Nanobody design against Immunity protein 10

The target is Immunity protein 10 from Spirosomataceae, possibly a single domain of it.

Target sequence: MKFSASAVNISKDENDILMIGFLEDENYDNYVVIQFSNDFEEQDKSFNWSKYYLELSKLGGCYSCIDTIILTKKHFEISLNDYGKKVLNYDKISISYDISLEEFTKLQKYINIIFKDEEKIVLKSL

Starting nanobody, numbered sequentially like the target: QVQLVESGGGLVQAGGSLRLSCAASGSISSILRAGWYRQAPGKQRELVAAITRDGGENYADSVKGRFTLSRDNAKNTVYLQMNSLKPEDTAVYYCNVLDGSFYWGQGTQVTVSS

All structures and effects on binding reported here come from computation, and none from experiment.

Step 1 is Ser29Gly+Leu32Asn+Arg33Trp, in the binder's CDR1. Ser29 grazes target Tyr28, Leu32 packs against target Tyr28 and Tyr31, and Arg33 lies on target Tyr31 and forms a salt bridge with target Glu55. The predicted outcome is a loss of affinity. The variant has no reliable pose. Giving up both a charge pair and hydrophobic packing may be responsible, but the mutations cannot be judged separately.

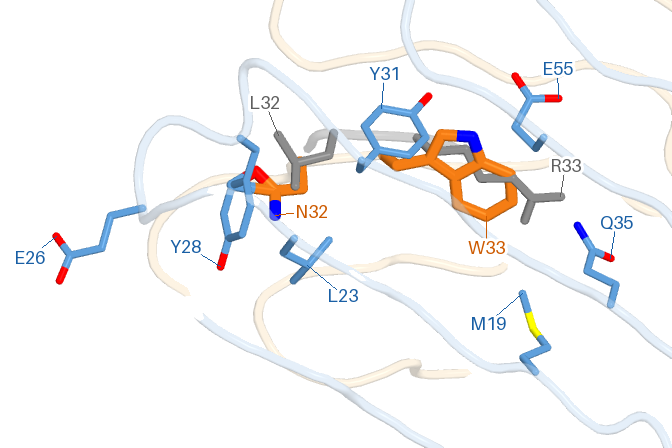
Arg33Trp and Leu32Asn near target Tyr28, Tyr31 and Glu55, with old side chains gray, new ones orange and target residues blue. Dashes in these pictures mark polar contacts in a single prediction; a bond that most other predictions lack is treated as absent in the text.

Step 2 is Leu98Thr in CDR3, where the leucine rests on target Leu23 and Tyr31. This form is predicted to perform on a par with the running best, still the starting design, and is not kept. Thr98 only brushes target Leu23, and the pose shifts. Binder Tyr37 trades its hydrogen bond to target Gln35 for one to Glu55, so new contacts may offset the lost packing.

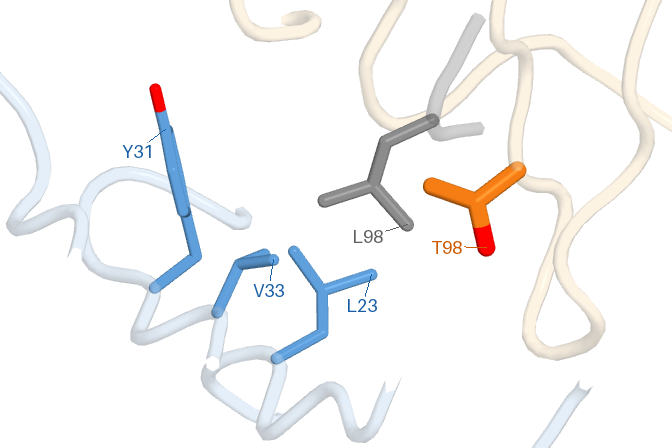
Leu98Thr beside target Leu23, Tyr31 and Val33.

Step 3 is Asn58Pro in CDR2, where the asparagine packs against and hydrogen-bonds to target Tyr53. With proline in the binder, predicted affinity falls. No dependable pose emerges. Proline cannot make the side-chain hydrogen bond and may also distort the backbone.

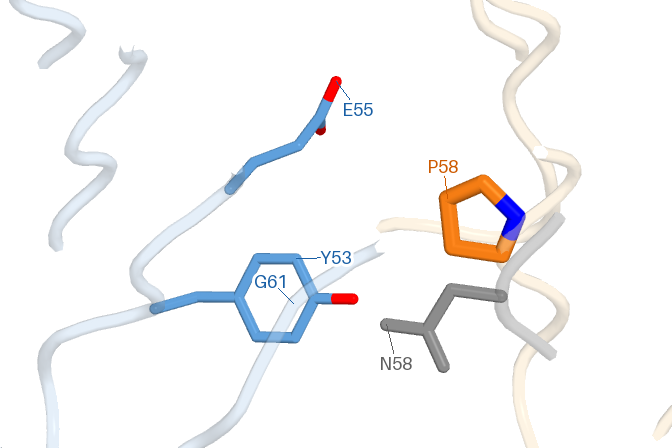
Asn58Pro beside target Tyr53, Glu55 and Gly61.

Step 4 is Thr52Arg+Asp54Tyr+Phe102Leu. In CDR2, Thr52 touches target Tyr31 and Asp54 touches target Lys58. In CDR3, Phe102 covers target Ser11, Met19, Ile20, Gly21 and Val33. The variant is predicted to bind more loosely than the running best. It cannot be placed with confidence, and either the bulkier CDR2 or the loss of the ring could be to blame.

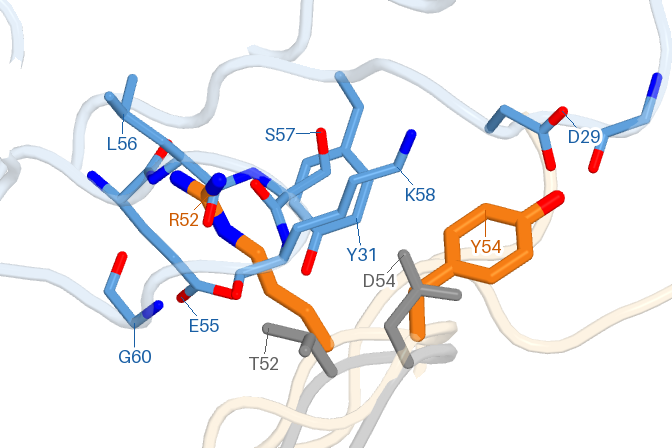
Thr52Arg and Asp54Tyr, laid onto the earlier design's pose, near target Tyr31, Glu55 and Lys58.

Step 5 is Phe102Leu alone, replacing the ring that spans the target patch around Met19, Gly21 and Val33. The prediction is a loss of affinity. This mutation is enough by itself to leave the pose uncertain. A target glycine leaves room for a flat ring to lie against the strand, and branched leucine probably covers that surface less well.

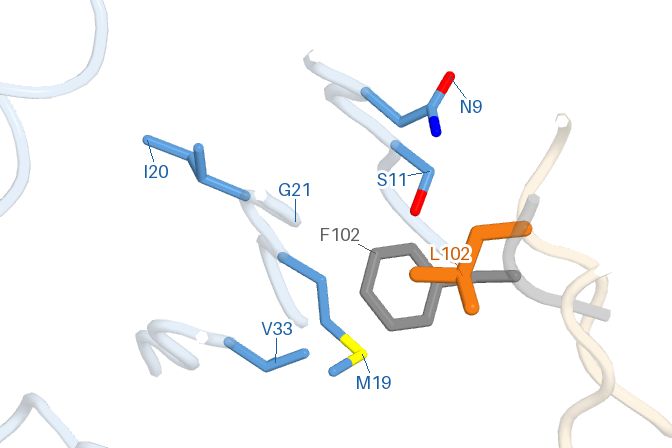
Phe102Leu over target Ser11, Met19, Gly21 and Val33.

Step 6 is Arg33Tyr+Thr52Tyr+Asn96Ile. Arg33 pairs with target Glu55, Thr52 touches target Tyr31, and Asn96 in CDR3 contacts target Met19. Against the target, this form is expected to do worse than the running best. No convincing pose is found. The missing salt bridge or crowding by two new rings could explain it.

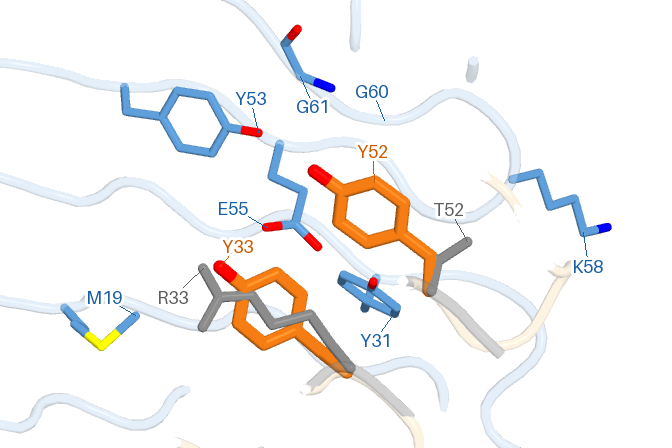
Thr52Tyr and Arg33Tyr, laid onto the earlier design's pose, near target Tyr31, Tyr53 and Glu55.

Step 7 is Leu98Gly, removing the side chain that meets target Leu23 and Tyr31. With this mutation in the binder, modelled affinity falls. The pose becomes unreliable. Since threonine is tolerated, the position seems to need some side chain, whether to fill space or to limit CDR3's flexibility.

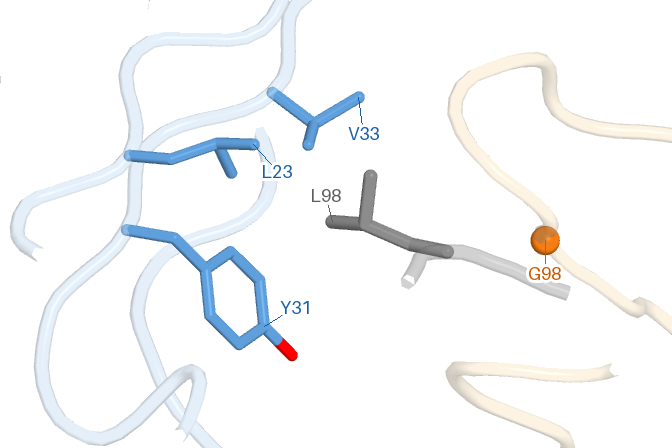
Leu98Gly beside target Leu23, Tyr31 and Val33.

Step 8 is Leu98Phe+Ser101Leu+Phe102Ser, all in CDR3. Leu98 contacts target Leu23 and Tyr31, Ser101 hydrogen-bonds to target Asn9, and Phe102 covers the patch around target Gly21. Binding is predicted to be looser than for the running best. There is no trustworthy pose. Losing Phe102 is a plausible cause given step 5, though the other mutations may contribute.

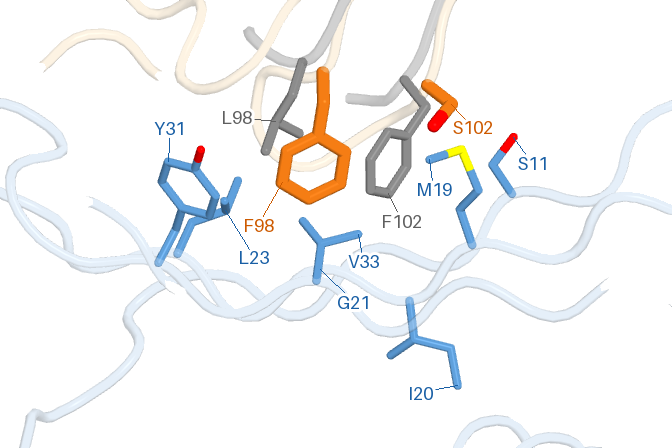
Phe102Ser and Leu98Phe, laid onto the earlier design's pose, near target Met19, Gly21, Leu23 and Tyr31.

Step 9 is Gly56Val, at a CDR2 position with no steady target contact. The predicted outcome is a gain of affinity, and the variant becomes the running best. Val56 packs against target Leu59 and Gly60, and binder Arg53 gains packing on target Asp29. A small hydrophobic side chain probably picks up unused surface, and may also stiffen the loop.

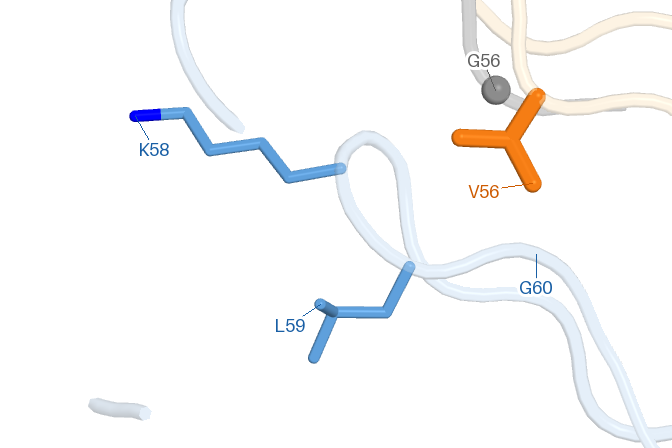
Gly56Val beside target Lys58, Leu59 and Gly60.

Step 10 is Asp99Ala in CDR3, where the aspartate has no consistent contact with the target. This form is predicted to perform worse than the running best. Ala99 makes no steady contact either, but binder Thr52 loses the contacts it has in the running best, with target Glu55 and Ser57. The effect looks indirect, and the contacts at position 99 do not explain it.

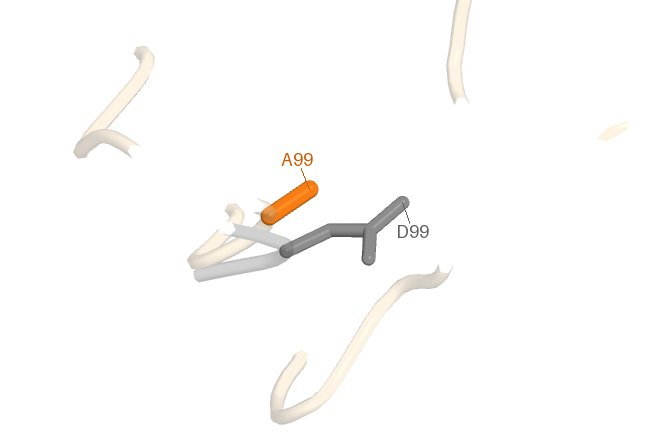
Asp99Ala, with no target residue close enough to be drawn.

Step 11 is Leu32Ala, shortening the CDR1 side chain that lies against target Tyr28 and Tyr31. When it goes into the binder, predicted affinity falls. Ala32 keeps target Tyr28 but no longer reaches Tyr31. CDR2 contacts also rearrange, with Thr52 moving from target Glu55 to Tyr31 and Val56 losing target Gly60 while gaining Lys58. These exchanges apparently fail to make up for the lost packing.

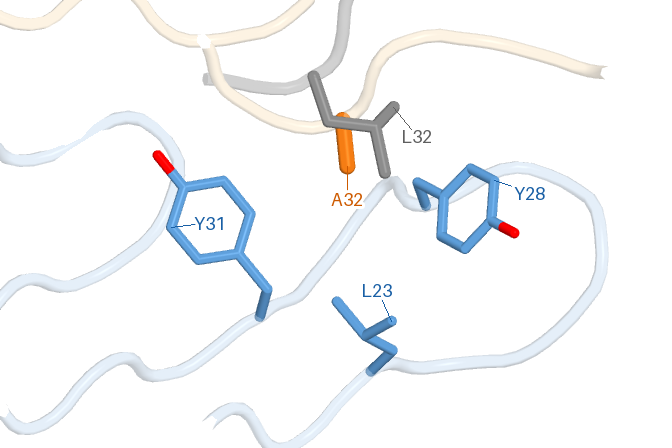
Leu32Ala beside target Leu23, Tyr28 and Tyr31.

Step 12 is Leu32Ala+Thr52Ser+Arg53Lys. Leu32 touches target Tyr28 and Tyr31, and Arg53 rests on target Asp29. Thr52 contacts target Glu55 and Ser57, with a hydrogen bond to the Ser57 backbone. The variant is predicted to bind more tightly and becomes the running best, with Val56 retained. Ala32 again reaches only target Tyr28, while Ser52 packs against target Tyr31 and keeps the backbone hydrogen bond. Lys53 forms a salt bridge with target Asp29 and a hydrogen bond to the target's Asn27 backbone, and binder Asp54 now pairs with target Lys58. Because Leu32Ala is unfavorable alone, the gain probably depends on the CDR2 mutations, though neither is tested separately.

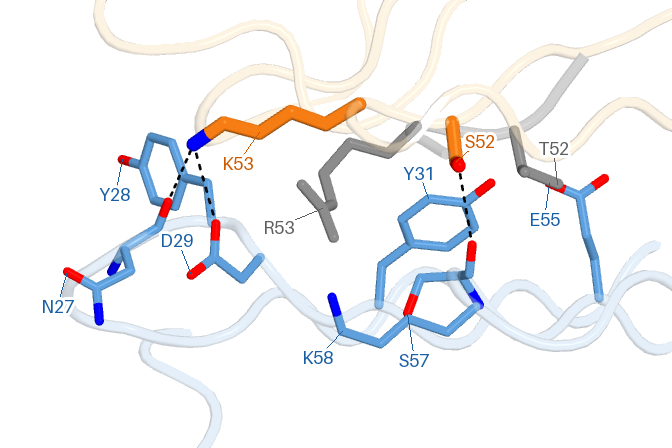
Arg53Lys and Thr52Ser near target Asn27, Asp29, Tyr31 and Ser57.

Step 13 is Ala32Trp+Val56Tyr+Phe102Tyr. Ala32 touches target Tyr28, Val56 now lies against target Lys58, and Phe102 covers its usual patch plus target Asn9. The prediction is a large loss of affinity. No reliable pose remains. All three side chains grow, and Tyr102 brings a hydroxyl to a largely nonpolar site, so crowding or a buried polar group may be at fault.

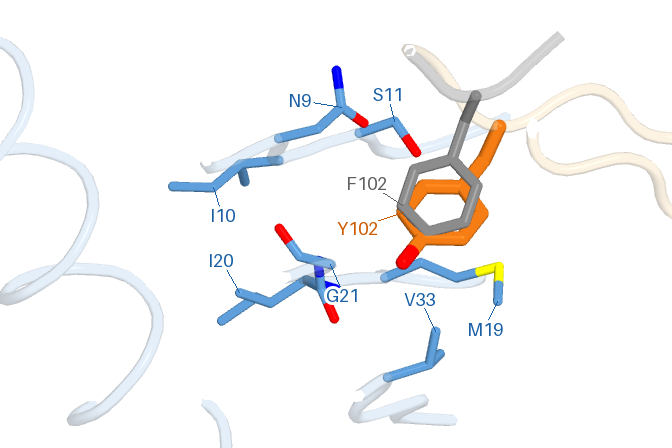
Phe102Tyr over target Asn9, Ser11, Met19, Gly21 and Val33.

Step 14 is Arg33Phe, replacing the CDR1 arginine that lies on target Tyr31 and pairs with target Glu55. This form is predicted to perform far worse than the running best. Phe33 packs against target Tyr31, Val33 and Glu55, and contacts shift elsewhere, but the salt bridge is gone. Added packing evidently does not compensate, probably because the carboxylate is left beside a nonpolar ring without its charged partner.

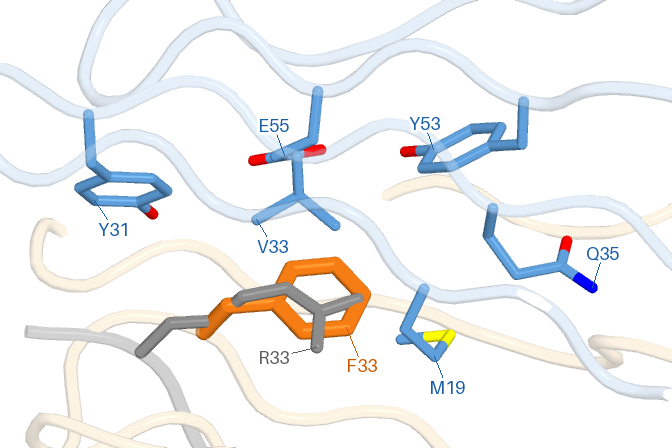
Arg33Phe beside target Tyr31, Val33 and Glu55.

Step 15 is Asp99Ala on the current running best, where the aspartate just grazes target Leu23 and Tyr28. With alanine in the binder, predicted affinity holds, and the mutation is not kept. Ala99 makes the same faint contacts. Comparison with step 10 suggests that this position's effect depends on the rest of the design.

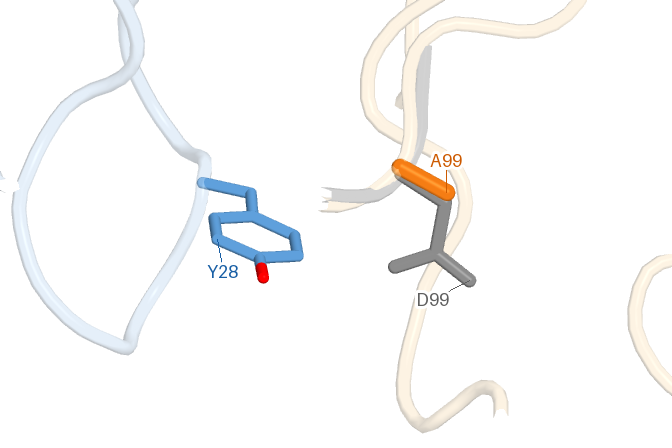
Asp99Ala near target Tyr28.

Step 16 is Gly100Ser in CDR3, where the glycine's backbone hydrogen-bonds to target Asn9. The variant is predicted to bind more tightly and becomes the running best. Ser100 makes the same hydrogen bond, so the contacts do not explain the gain. Serine may simply restrain the loop more than glycine does.

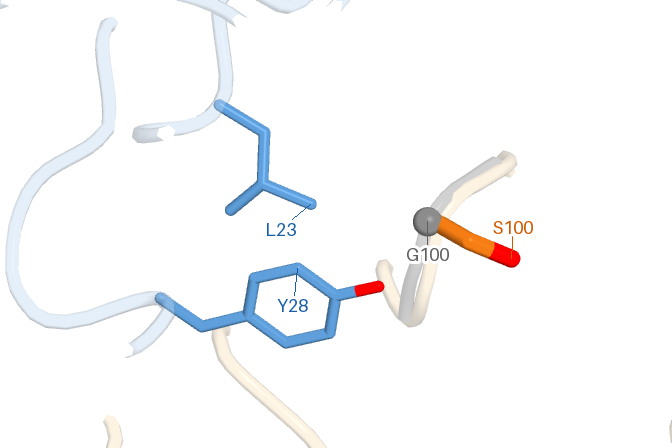
Gly100Ser near target Leu23 and Tyr28.

The best design overall carries Leu32Ala+Thr52Ser+Arg53Lys+Gly56Val+Gly100Ser. It is predicted to bind far better than the start, with moderate confidence in the modelled interface.

Final sequence: QVQLVESGGGLVQAGGSLRLSCAASGSISSIARAGWYRQAPGKQRELVAAISKDGVENYADSVKGRFTLSRDNAKNTVYLQMNSLKPEDTAVYYCNVLDSSFYWGQGTQVTVSS

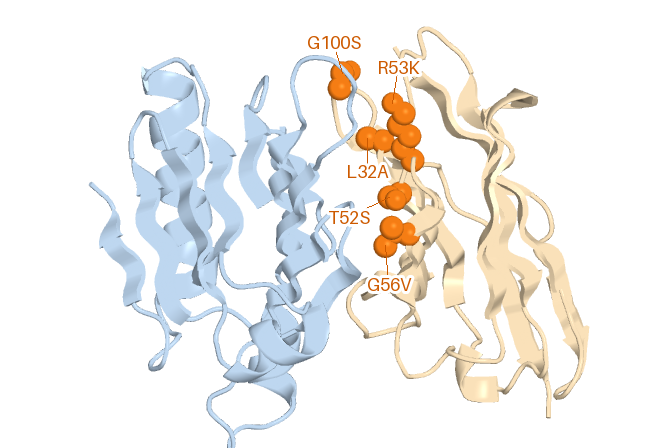
The whole final complex, with the target pale blue, the binder pale orange and side chains that differ from the start as orange spheres.

For this target, the predictions favor a binder that covers its nonpolar strand surface and matches the nearby charges. The clearest preferences are phenylalanine at binder position 102, over target Met19, Gly21 and Val33, and arginine at 33, paired with target Glu55. Leu98 suits target Leu23 and Tyr31, with threonine tolerated. In CDR2, the favored combination is Ser52 at the target's Ser57 backbone, Lys53 opposite target Asp29, Asp54 opposite target Lys58, a compact hydrophobic Val56, and Asn58. Serine is preferred to glycine at 100. Binder framework residues Tyr37, Arg45, Leu47 and Trp104 also contribute contacts, including a salt bridge from Arg45 to target Asp13, but none is varied here.

The predictions argue against an aromatic ring at binder position 33, leucine at 102, glycine at 98, proline at 58, and alanine at 32 without the accompanying CDR2 mutations. They also disfavor every tested combination that introduces several bulky side chains at once.